The target, an OB-fold nucleic acid binding protein (tRNA/helicase-type) from Planctomycetaceae: MLCCLGFLLAHGKVGAADEPSIDKTPPVKIQPQEARKFIGQNVEVTFLVKAAKYSEKRKTVYLDSEANFHLETNLGIAIDEQGIFLLKDVEKIESPADHFRGKAIRVTGFLILEDERPYIRVTSSRQISVIPQPAPKP

The starting design, a 73-residue minibinder: DEEDEDDEDLLGLFDEQEAGNDPASLRRRIRYFRRMFRRSERSARRGRGDALSDKERRYAFRKIRMYRRMLAQ

Backbone model:
């Protein structure tokens, strides 16, 4: 009974805010080693960047969850040319590879399979952030 | 005011060593940012999480407006 009354009140207020719900799907939270099972899905993942490099040939910064990216458990992050541009020019991160190396990060985006390895392509600084450091440790 | 444009220092990526300010180059830059914005809106509609942030959207709008003004000269 009370829940029904609450819903009625909410209905009266939805004038401009309640738009079509075509993109209300939250990303699926996964572990990096699960990546191969979620190809083609929008995911969120958190991991320690164990390797990072810039490929001049591909104009892409690669971050990896494993030091050996050949491992089947590896998840790669590919910060493409647009992502590098935005991180540099908007967020003032001059070298994304150096910036993220060795840090715990949170990444959201579409999982793709490229060269038989899973990647999330990052094209916006919204997709990637360093997880704030906890209290100092010894 | 003015700080909006200076420190965001926008030149970086887009200057693939572009030739400067001839109309064709300016139109290519405008097209690049418009495409970036449209892709972002499509991604937001689909909930993909790779949409531009508000800061990045403002940046793209400023660049488009700047290049259009340069074209009008």
């Amino acid at each position: 009974m009370l829940c029904c009354l609450g819903f009625l009140l909410a209905h009266g207020k939805v004038g401009a805010a309640d738009e079509p719900s075509i993109d209300k799907t939250p990303p699926v939270k996964i572990q990096p080693q699960e990546a191969r099972k979620f190809i083609g899905q929008n995911v969120e993942v958190t991991f320690l960047v164990k390797a990072a490099k810039y490929s001049e040939k591909r104009k892409t910064v690669y971050l990896d969850s494993e030091a050996n990216f050949h491992l089947e458990t590896n998840l790669g992050i590919a910060i493409d040319e647009q992502g590098i541009f935005l991180l540099k020019d908007v967020e003032k991160i001059e070298s994304p590879a150096d910036h993220f190396r060795g840090k715990a990060i949170r990444v959201t985006g579409f999982l793709i399979l490229e060269d038989e390895r899973p990647y999330i392509r990052v094209t916006s600084s919204r997709q990637i952030s360093v997880i704030p450091q906890p209290a100092p440790k010894p | 005011d003015e700080e909006d444009e200076d420190d965001e220092d926008l030149l970086g990526l887009f200057d693939e060593q572009e030739a400067g300010n001839d109309p064709a180059s300016l139109r290519r830059r405008i097209r690049y940012f418009r495409r970036m914005f449209r892709r972002s809106e499509r991604s937001a509609r689909r909930g993909r999480g790779d949409a531009l942030s508000d800061k990045e959207r403002r940046y793209a709008f400023r660049k488009i407006r700047m290049y259009r003004r340069m074209l009008a000269q």

The site combined a target helix carrying Glu81, Phe85, Leu86, Asp89, Val90 and Glu91 with the stretch from Thr123 to Gln127 and the strand residues Asn42 and Phe110. The binder started with Phe33 and Met36 of its second helix against target Phe85, and Lys55, Glu56 and Tyr59 of its third helix around target Val90. The loop between those helices reached across to the target's strands. All structures and outcomes here were computed, and none was tested experimentally.

Mutations always refer to the binder, and "the parent" means the best design at that point, initially the starting one.

The first mutant, Leu52Tyr with Glu56Gln, scored far below the parent. Binder Glu56 had hydrogen-bonded to target Ser124 and Ser125, including the Ser125 backbone, while Leu52 only grazed the site. The mutant could not be placed reliably. A neutral amide may suit the start of that short target helix less than a carboxylate does, though the bulky tyrosine could also have been responsible.

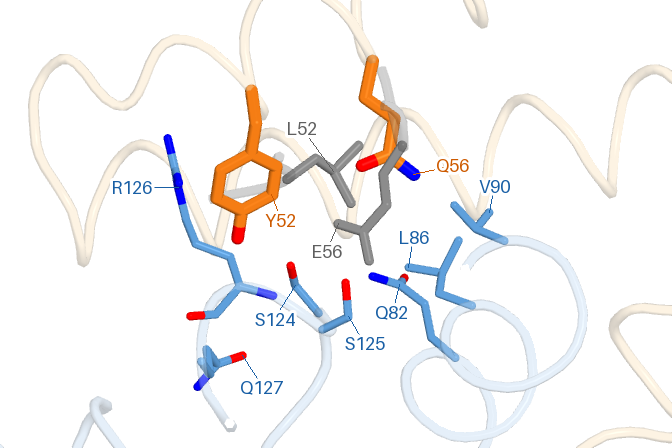
Glu56Gln and Leu52Tyr overlaid on the parent's pose, with old side chains gray, new ones orange, and target residues including Leu86, Ser124 and Ser125 blue. These views use one predicted model apiece and draw its polar contacts as dashes; the text counts only contacts that most of the models share.

Glu16Tyr, Gly47Ser and Leu52Glu together also scored far below the parent. Binder Gly47 had made a backbone hydrogen bond to target Asn42, and Glu16 had no lasting contact. No dependable pose emerged, perhaps because serine restricted the loop or because glutamate brought a charge near target Leu86.

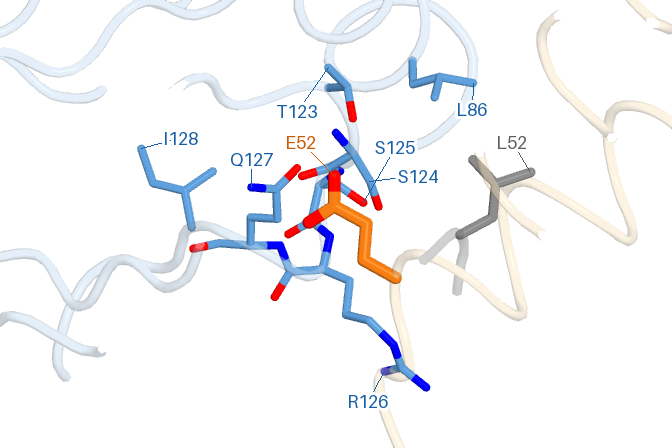
Leu52Glu on the parent's pose, beside target Leu86, Ser124 and Arg126.

Pairing Gly12Ala with Ser53Thr gave a score below the parent's. Binder Gly12 had made no stable contact, and Ser53 only brushed target Ser124 and Arg126. Those contacts did not explain why the pose became uncertain.

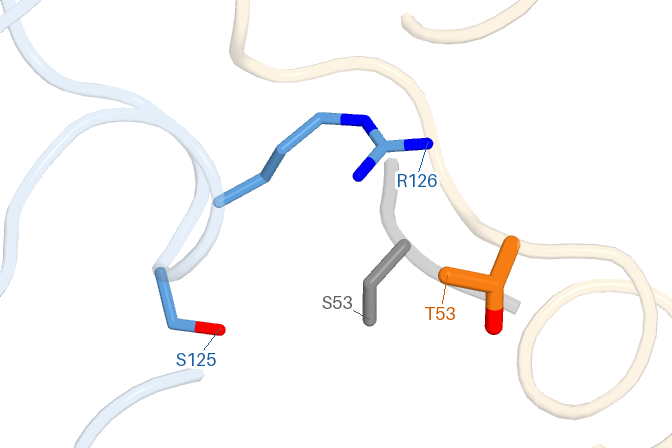
Ser53Thr on the parent's pose, with target Ser125 and Arg126.

A mutant carrying Asp7Leu, Met36Gly and Ala51Arg scored far below the parent. Binder Met36 had rested on target Gln82, Phe85 and Leu86, Ala51 had a backbone hydrogen bond to target Ser124, and Asp7 had no regular partner. Glycine removes hydrophobic surface and tends to destabilize helices, a plausible but unisolated reason why no clear pose formed.

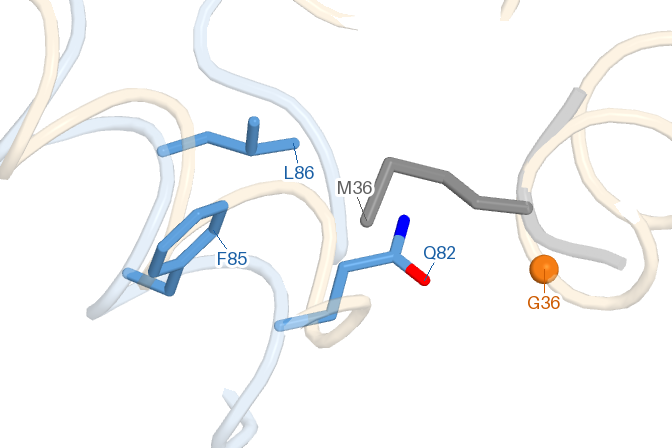
Met36Gly on the parent's pose, facing target Gln82, Phe85 and Leu86.

With Leu13Lys and Tyr59His, the design scored below the parent. Binder Leu13 had touched target Glu81, while Tyr59 lay against target Phe85 and Val90 and hydrogen-bonded to Asp89. The smaller histidine may have been unable to do both jobs, although the new pose was too uncertain to tell.

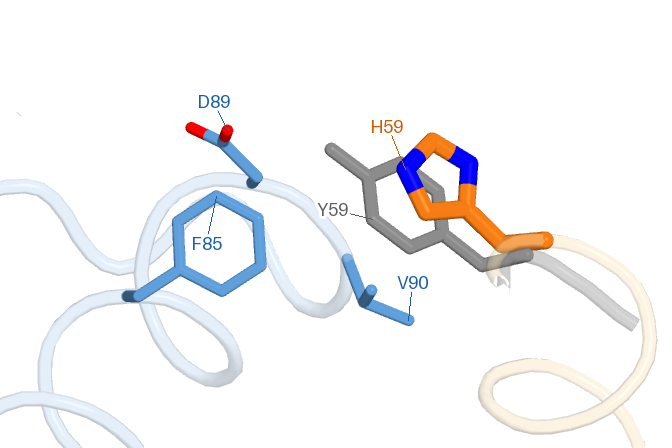
Tyr59His on the parent's pose, near target Phe85, Asp89 and Val90.

Ala51Arg plus Leu52Asn came in far below the parent. The binder's backbone bond from Ala51 to target Ser124 needed no particular side chain, but presumably depended on loop shape. A long cation followed by a polar replacement for leucine may have disturbed that shape, and the docking was left unresolved.

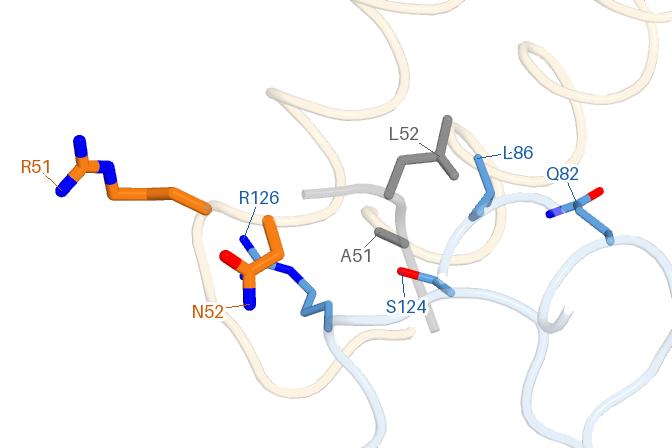
Ala51Arg and Leu52Asn on the parent's pose, with target Gln82, Leu86, Ser124 and Arg126.

The combination of Tyr32Trp, Arg48Gln and Leu52Val scored far below the parent. Binder Arg48 had leaned on target Phe110, and Tyr32 had skimmed target Gln82. Losing an arginine against an aromatic ring could have mattered, as could branching close to the backbone at position 52, but there was no trustworthy pose to check.

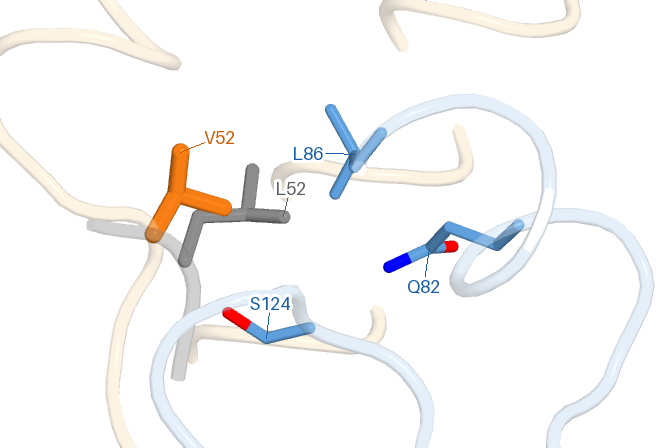
Leu52Val with target Gln82, Leu86 and Ser124.

Asp9Thr, Arg45Tyr and Gly47His put the score below the parent's. Binder Asp9 had no persistent contact, and Arg45 scarcely reached target Ile22 and Asp23. That left Gly47, with its backbone bond to target Asn42, as a reasonable suspect for the poorly defined complex.

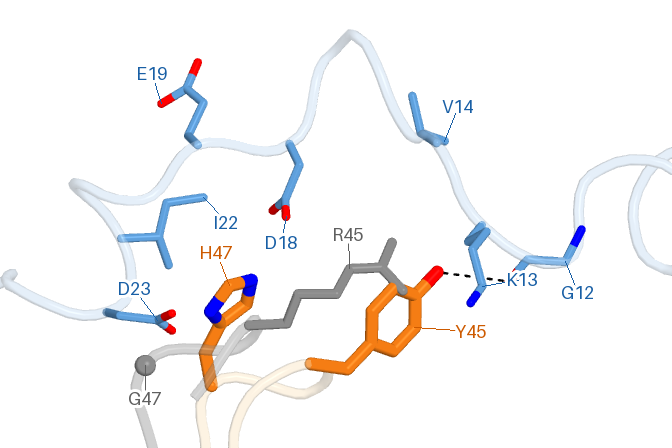
Gly47His and Arg45Tyr with target residues including Glu19, Ile22 and Asp23.

Glu16Ala with Gly47Pro scored far below the parent. Binder Glu16 had not engaged the target, whereas proline at 47 removed a backbone NH and constrained the loop where it met target Asn42. That probably contributed to the lack of a settled pose.

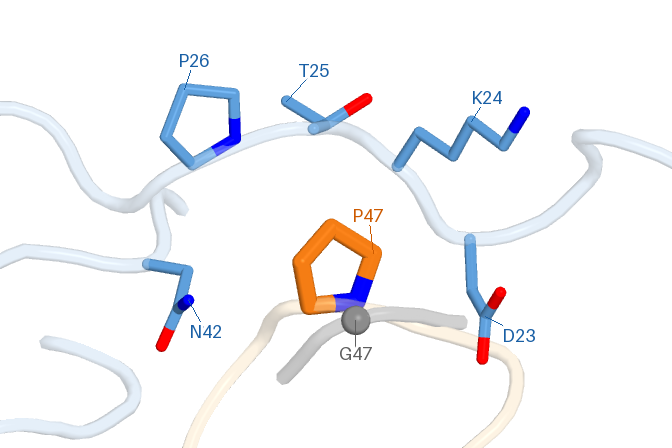
Gly47Pro on the parent's pose, near target Asp23, Pro26 and Asn42.

For Asp7Glu plus Lys55Tyr, the score was far below the parent's. Binder Lys55 had lain against target Val90 and formed a salt bridge with Glu91, which tyrosine cannot do. Since the other change was conservative and outside the interface, the lost charge seemed the likelier cause, though the mutant's placement was unreliable.

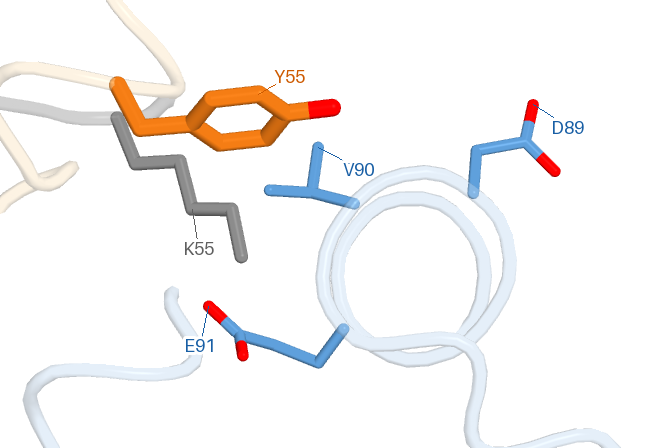
Lys55Tyr on the parent's pose, beside target Asp89, Val90 and Glu91.

The Asp7Glu, Glu56Lys and Tyr59Pro mutant scored far below the parent. It reversed the charge facing target Ser124 and Ser125, removed the ring against target Phe85, and put proline into the binder's third helix. Any of these could explain why it found no convincing pose.

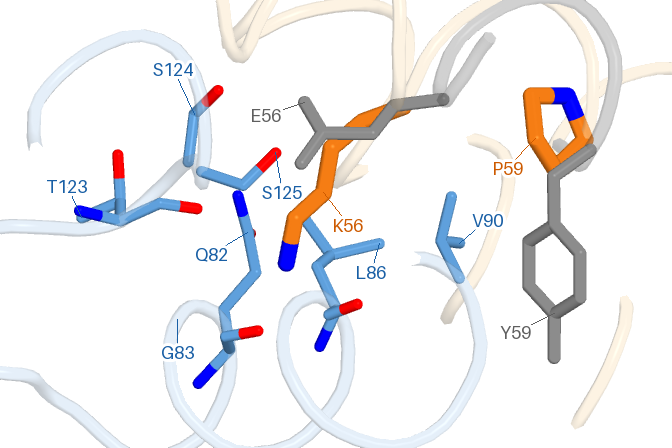
Glu56Lys and Tyr59Pro on the parent's pose, with target Leu86, Val90, Ser124 and Ser125.

Glu18Lys with Gly49Leu scored far above the parent, and both mutations were carried forward. Binder position 18 had no stable contact before or after. Gly49 had hardly met the target, but Leu49 settled against target Pro27 and Asn42, suggesting that its side chain covered previously unused surface.

The pose also shifted. Binder Leu11 reached target Lys59, while binder Arg39 touched target Thr123 and binder Asp50 gained a backbone hydrogen bond to that threonine. The contacts pointed toward Leu49, but neither mutation was tested alone.

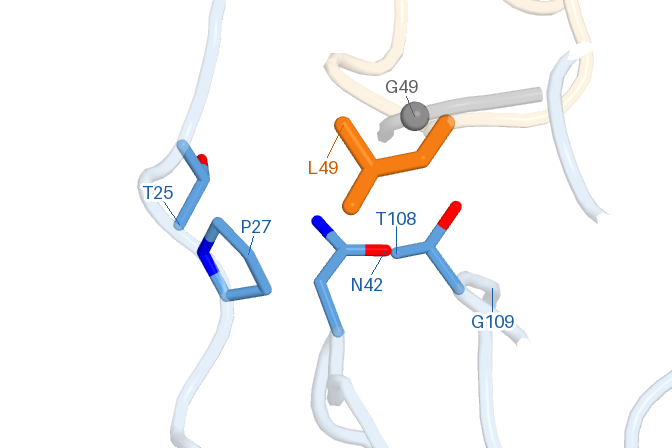
Gly49Leu with target Thr25, Pro27, Asn42 and Thr108.

Leu10Val plus Glu56Asp scored far below this new parent. Binder Asp56 kept the hydrogen bonds to target Ser124 and Ser125 but stopped packing against Val90 and Ser124, and position 10 lost its faint contact. As the pose moved, binder Leu49 gained a backbone bond to target Asn42, while binder Leu52 lost the one it had in the parent to target Arg126. Aspartate, a methylene shorter, may have reached the serines only at a cost elsewhere.

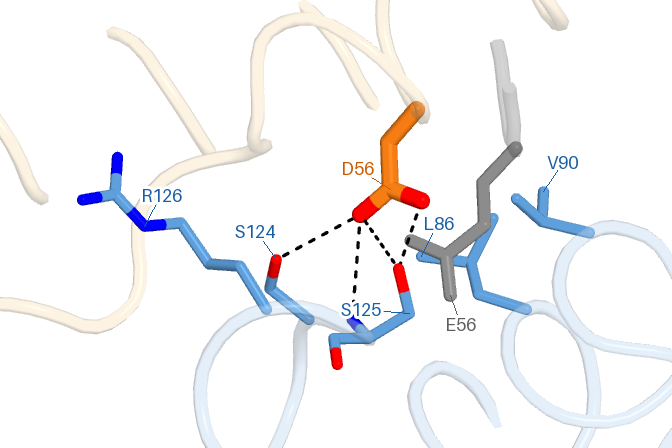
Glu56Asp with target Leu86, Val90, Ser124 and Ser125.

Asp50Leu and Tyr59Ser took the score far below the parent's. Binder Ser59 still hydrogen-bonded to target Asp89 but lacked the ring's contacts with Phe85 and Val90. Binder Leu50 stayed on target Gln127 without the backbone bond to Thr123.

In the shifted pose, binder Arg62 paired with target Asp89 and binder Lys63 met target Phe85. Meanwhile the binder's Leu11, Tyr32 and Leu52 lost their respective contacts with target Lys59, Phe85 and Arg126. The new interactions apparently could not make up for the losses.

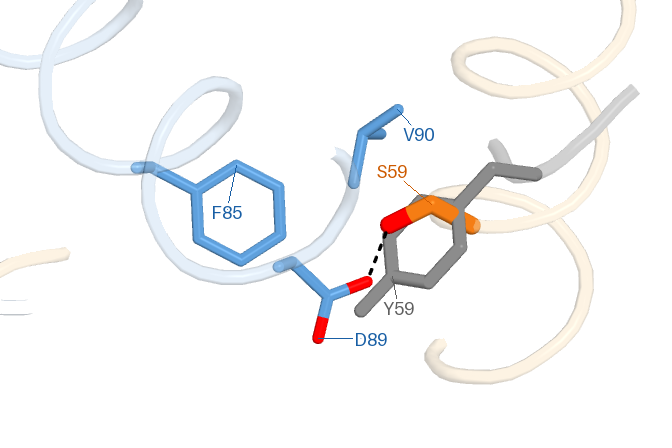
Tyr59Ser with target Phe85, Asp89 and Val90.

The Phe14Leu and Glu56Asp mutant scored below the parent. Binder Leu14 still touched target Phe85, but Asp56 lost target Val90 and Ser124 and sat near the negative charge of target Glu91. Elsewhere, binder Leu11 moved from target Lys59 to Phe85, binder Tyr32 moved from target Phe85 to Gln82, and binder Asp50 gained packing against target Thr123. Binder Arg39 lost a salt bridge to target Asp80. Again, the shorter acid seemed a poorer fit.

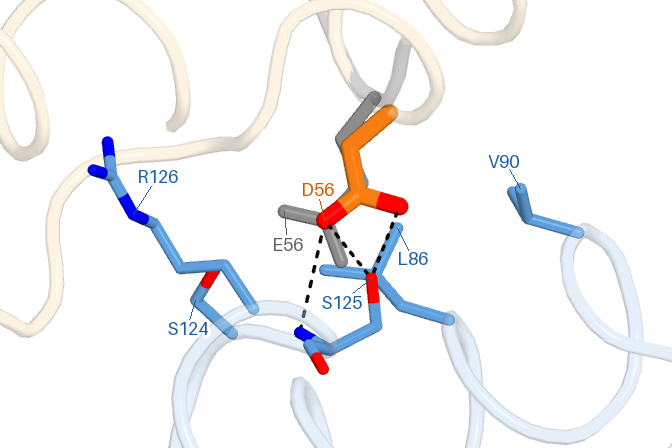
Glu56Asp among target Leu86, Val90, Ser124, Ser125 and Arg126.

Gly47Ala combined with Asp50Asn scored far below the parent. The original residues had made backbone hydrogen bonds to target Asn42 and Thr123, respectively. Even these modest substitutions left no credible pose, which suggested that the loop needed glycine's conformational freedom, aspartate's charge, or both.

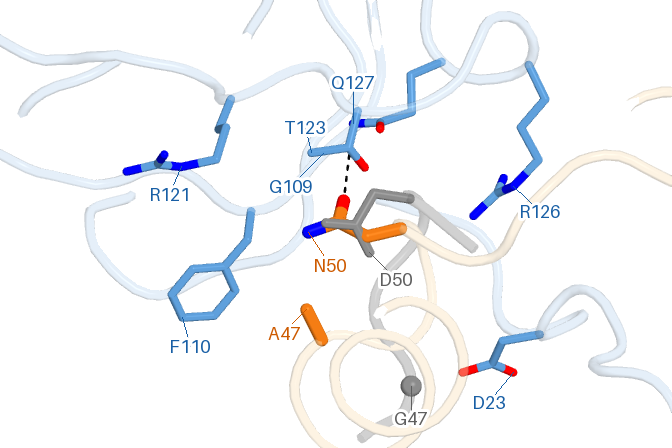
Asp50Asn and Gly47Ala with target Phe110, Thr123 and Gln127.

Leu10Val, Gln17Lys and Tyr32Val together scored above the parent, and this mutant took its place. Where binder Leu10 had only brushed target Glu81, Val10 packed against it and made a backbone hydrogen bond. Binder Val32 gave up the tyrosine's contact with target Phe85, and position 17 stayed unengaged.

Binder Asp9 gained a salt bridge to target Lys59, while binder Leu11 left that lysine for the hydrophobic target residues Ile84 and Phe85. Binder Met36 lost target Leu86. Better seating of the first helix may have outweighed the losses, but Val10 could not be credited alone, having made no lasting contact when paired with Glu56Asp.

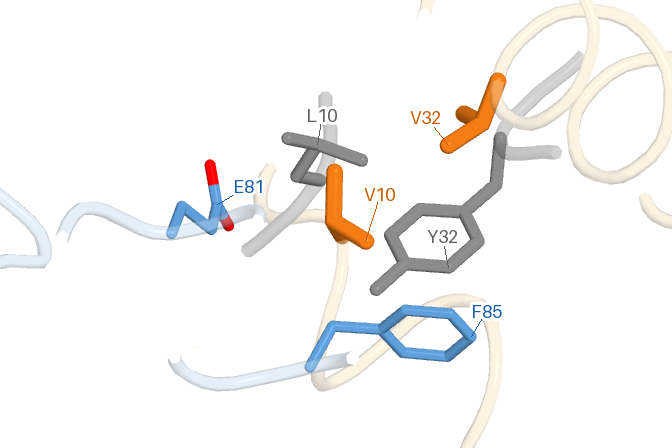
Leu10Val and Tyr32Val near target Glu81 and Phe85, with the old binder overlaid on the new pose.

With Asp9Asn, Asp50Leu and Ser53Gln, the score fell far below the updated parent's. Binder Asp9 had paired with target Lys59, albeit close to the like-charged Glu81. Binder Asp50 had contacted target Thr123 and Gln127, and binder Ser53 had rested on target Arg126. The pose became doubtful, possibly through loss of the salt bridge, distortion of the loop, or both.

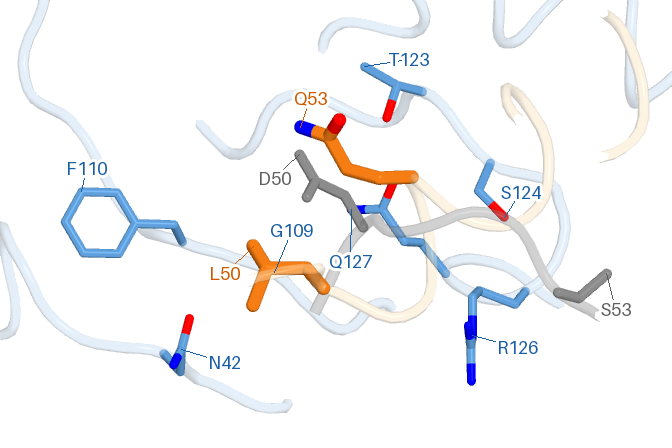
Asp50Leu and Ser53Gln on the parent's pose, with target Thr123, Arg126 and Gln127.

Phe33Met plus Glu56Gln scored far below the parent. The binder adopted a different pose in which neither new residue held a contact. Binder Phe33 had packed against target Phe85, and binder Glu56 had linked target Leu86 and Val90 with Ser124 and Ser125, so either loss could have dislodged it.

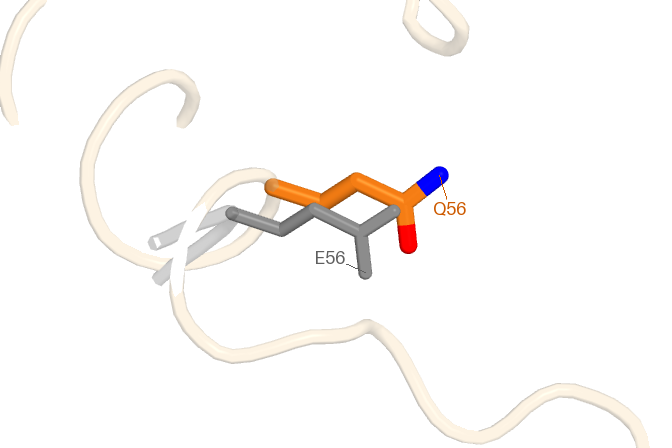
Glu56Gln with the old binder overlaid on the new pose and no target residue near enough to draw.

The best design overall carried Leu10Val, Gln17Lys, Glu18Lys, Tyr32Val and Gly49Leu. It scored far above the starting design, and its interface was predicted with confidence.

Its sequence: DEEDEDDEDVLGLFDEKKAGNDPASLRRRIRVFRRMFRRSERSARRGRLDALSDKERRYAFRKIRMYRRMLAQ

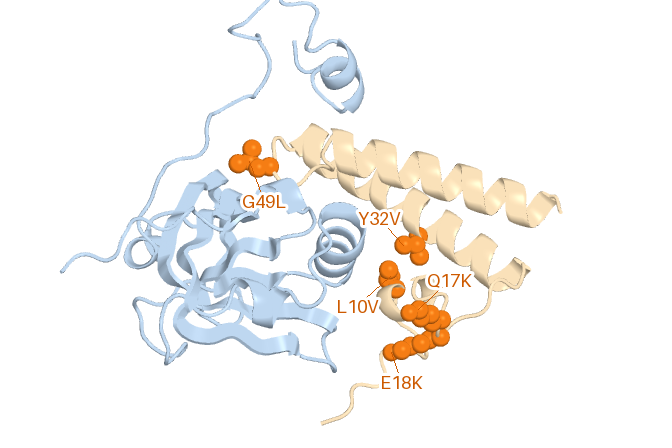
The whole final complex, with the target pale blue, the binder pale orange, and side chains that differ from the start as orange spheres.

For this target, the predictions favored hydrophobic side chains around its Phe85, supplied by binder Leu11, Phe14, Phe33, Met36 and Tyr59. On the binder's third helix, they favored a tyrosine at 59 that both packed and bonded to target Asp89, a positive charge at 55 facing target Glu91, and a glutamate at 56 long enough to span target Val90, Ser124 and Ser125. Near the binder's N-terminus, the preferred arrangement had an acid at 9 facing target Lys59 and valine at 10 against target Glu81.

In the binder's loop, the predictions favored leucine at 49 against target Pro27, with Gly47, Arg48, Asp50, Ala51, Leu52 and Ser53 preserved. Much of that loop bonded through its backbone, yet mutants that changed those residues consistently scored lower. The other changes to avoid were shortening, neutralizing or reversing Glu56, replacing Tyr59 or Lys55, and stripping away Met36. Because every mutant carried several mutations, each of these single-position preferences remains an inference.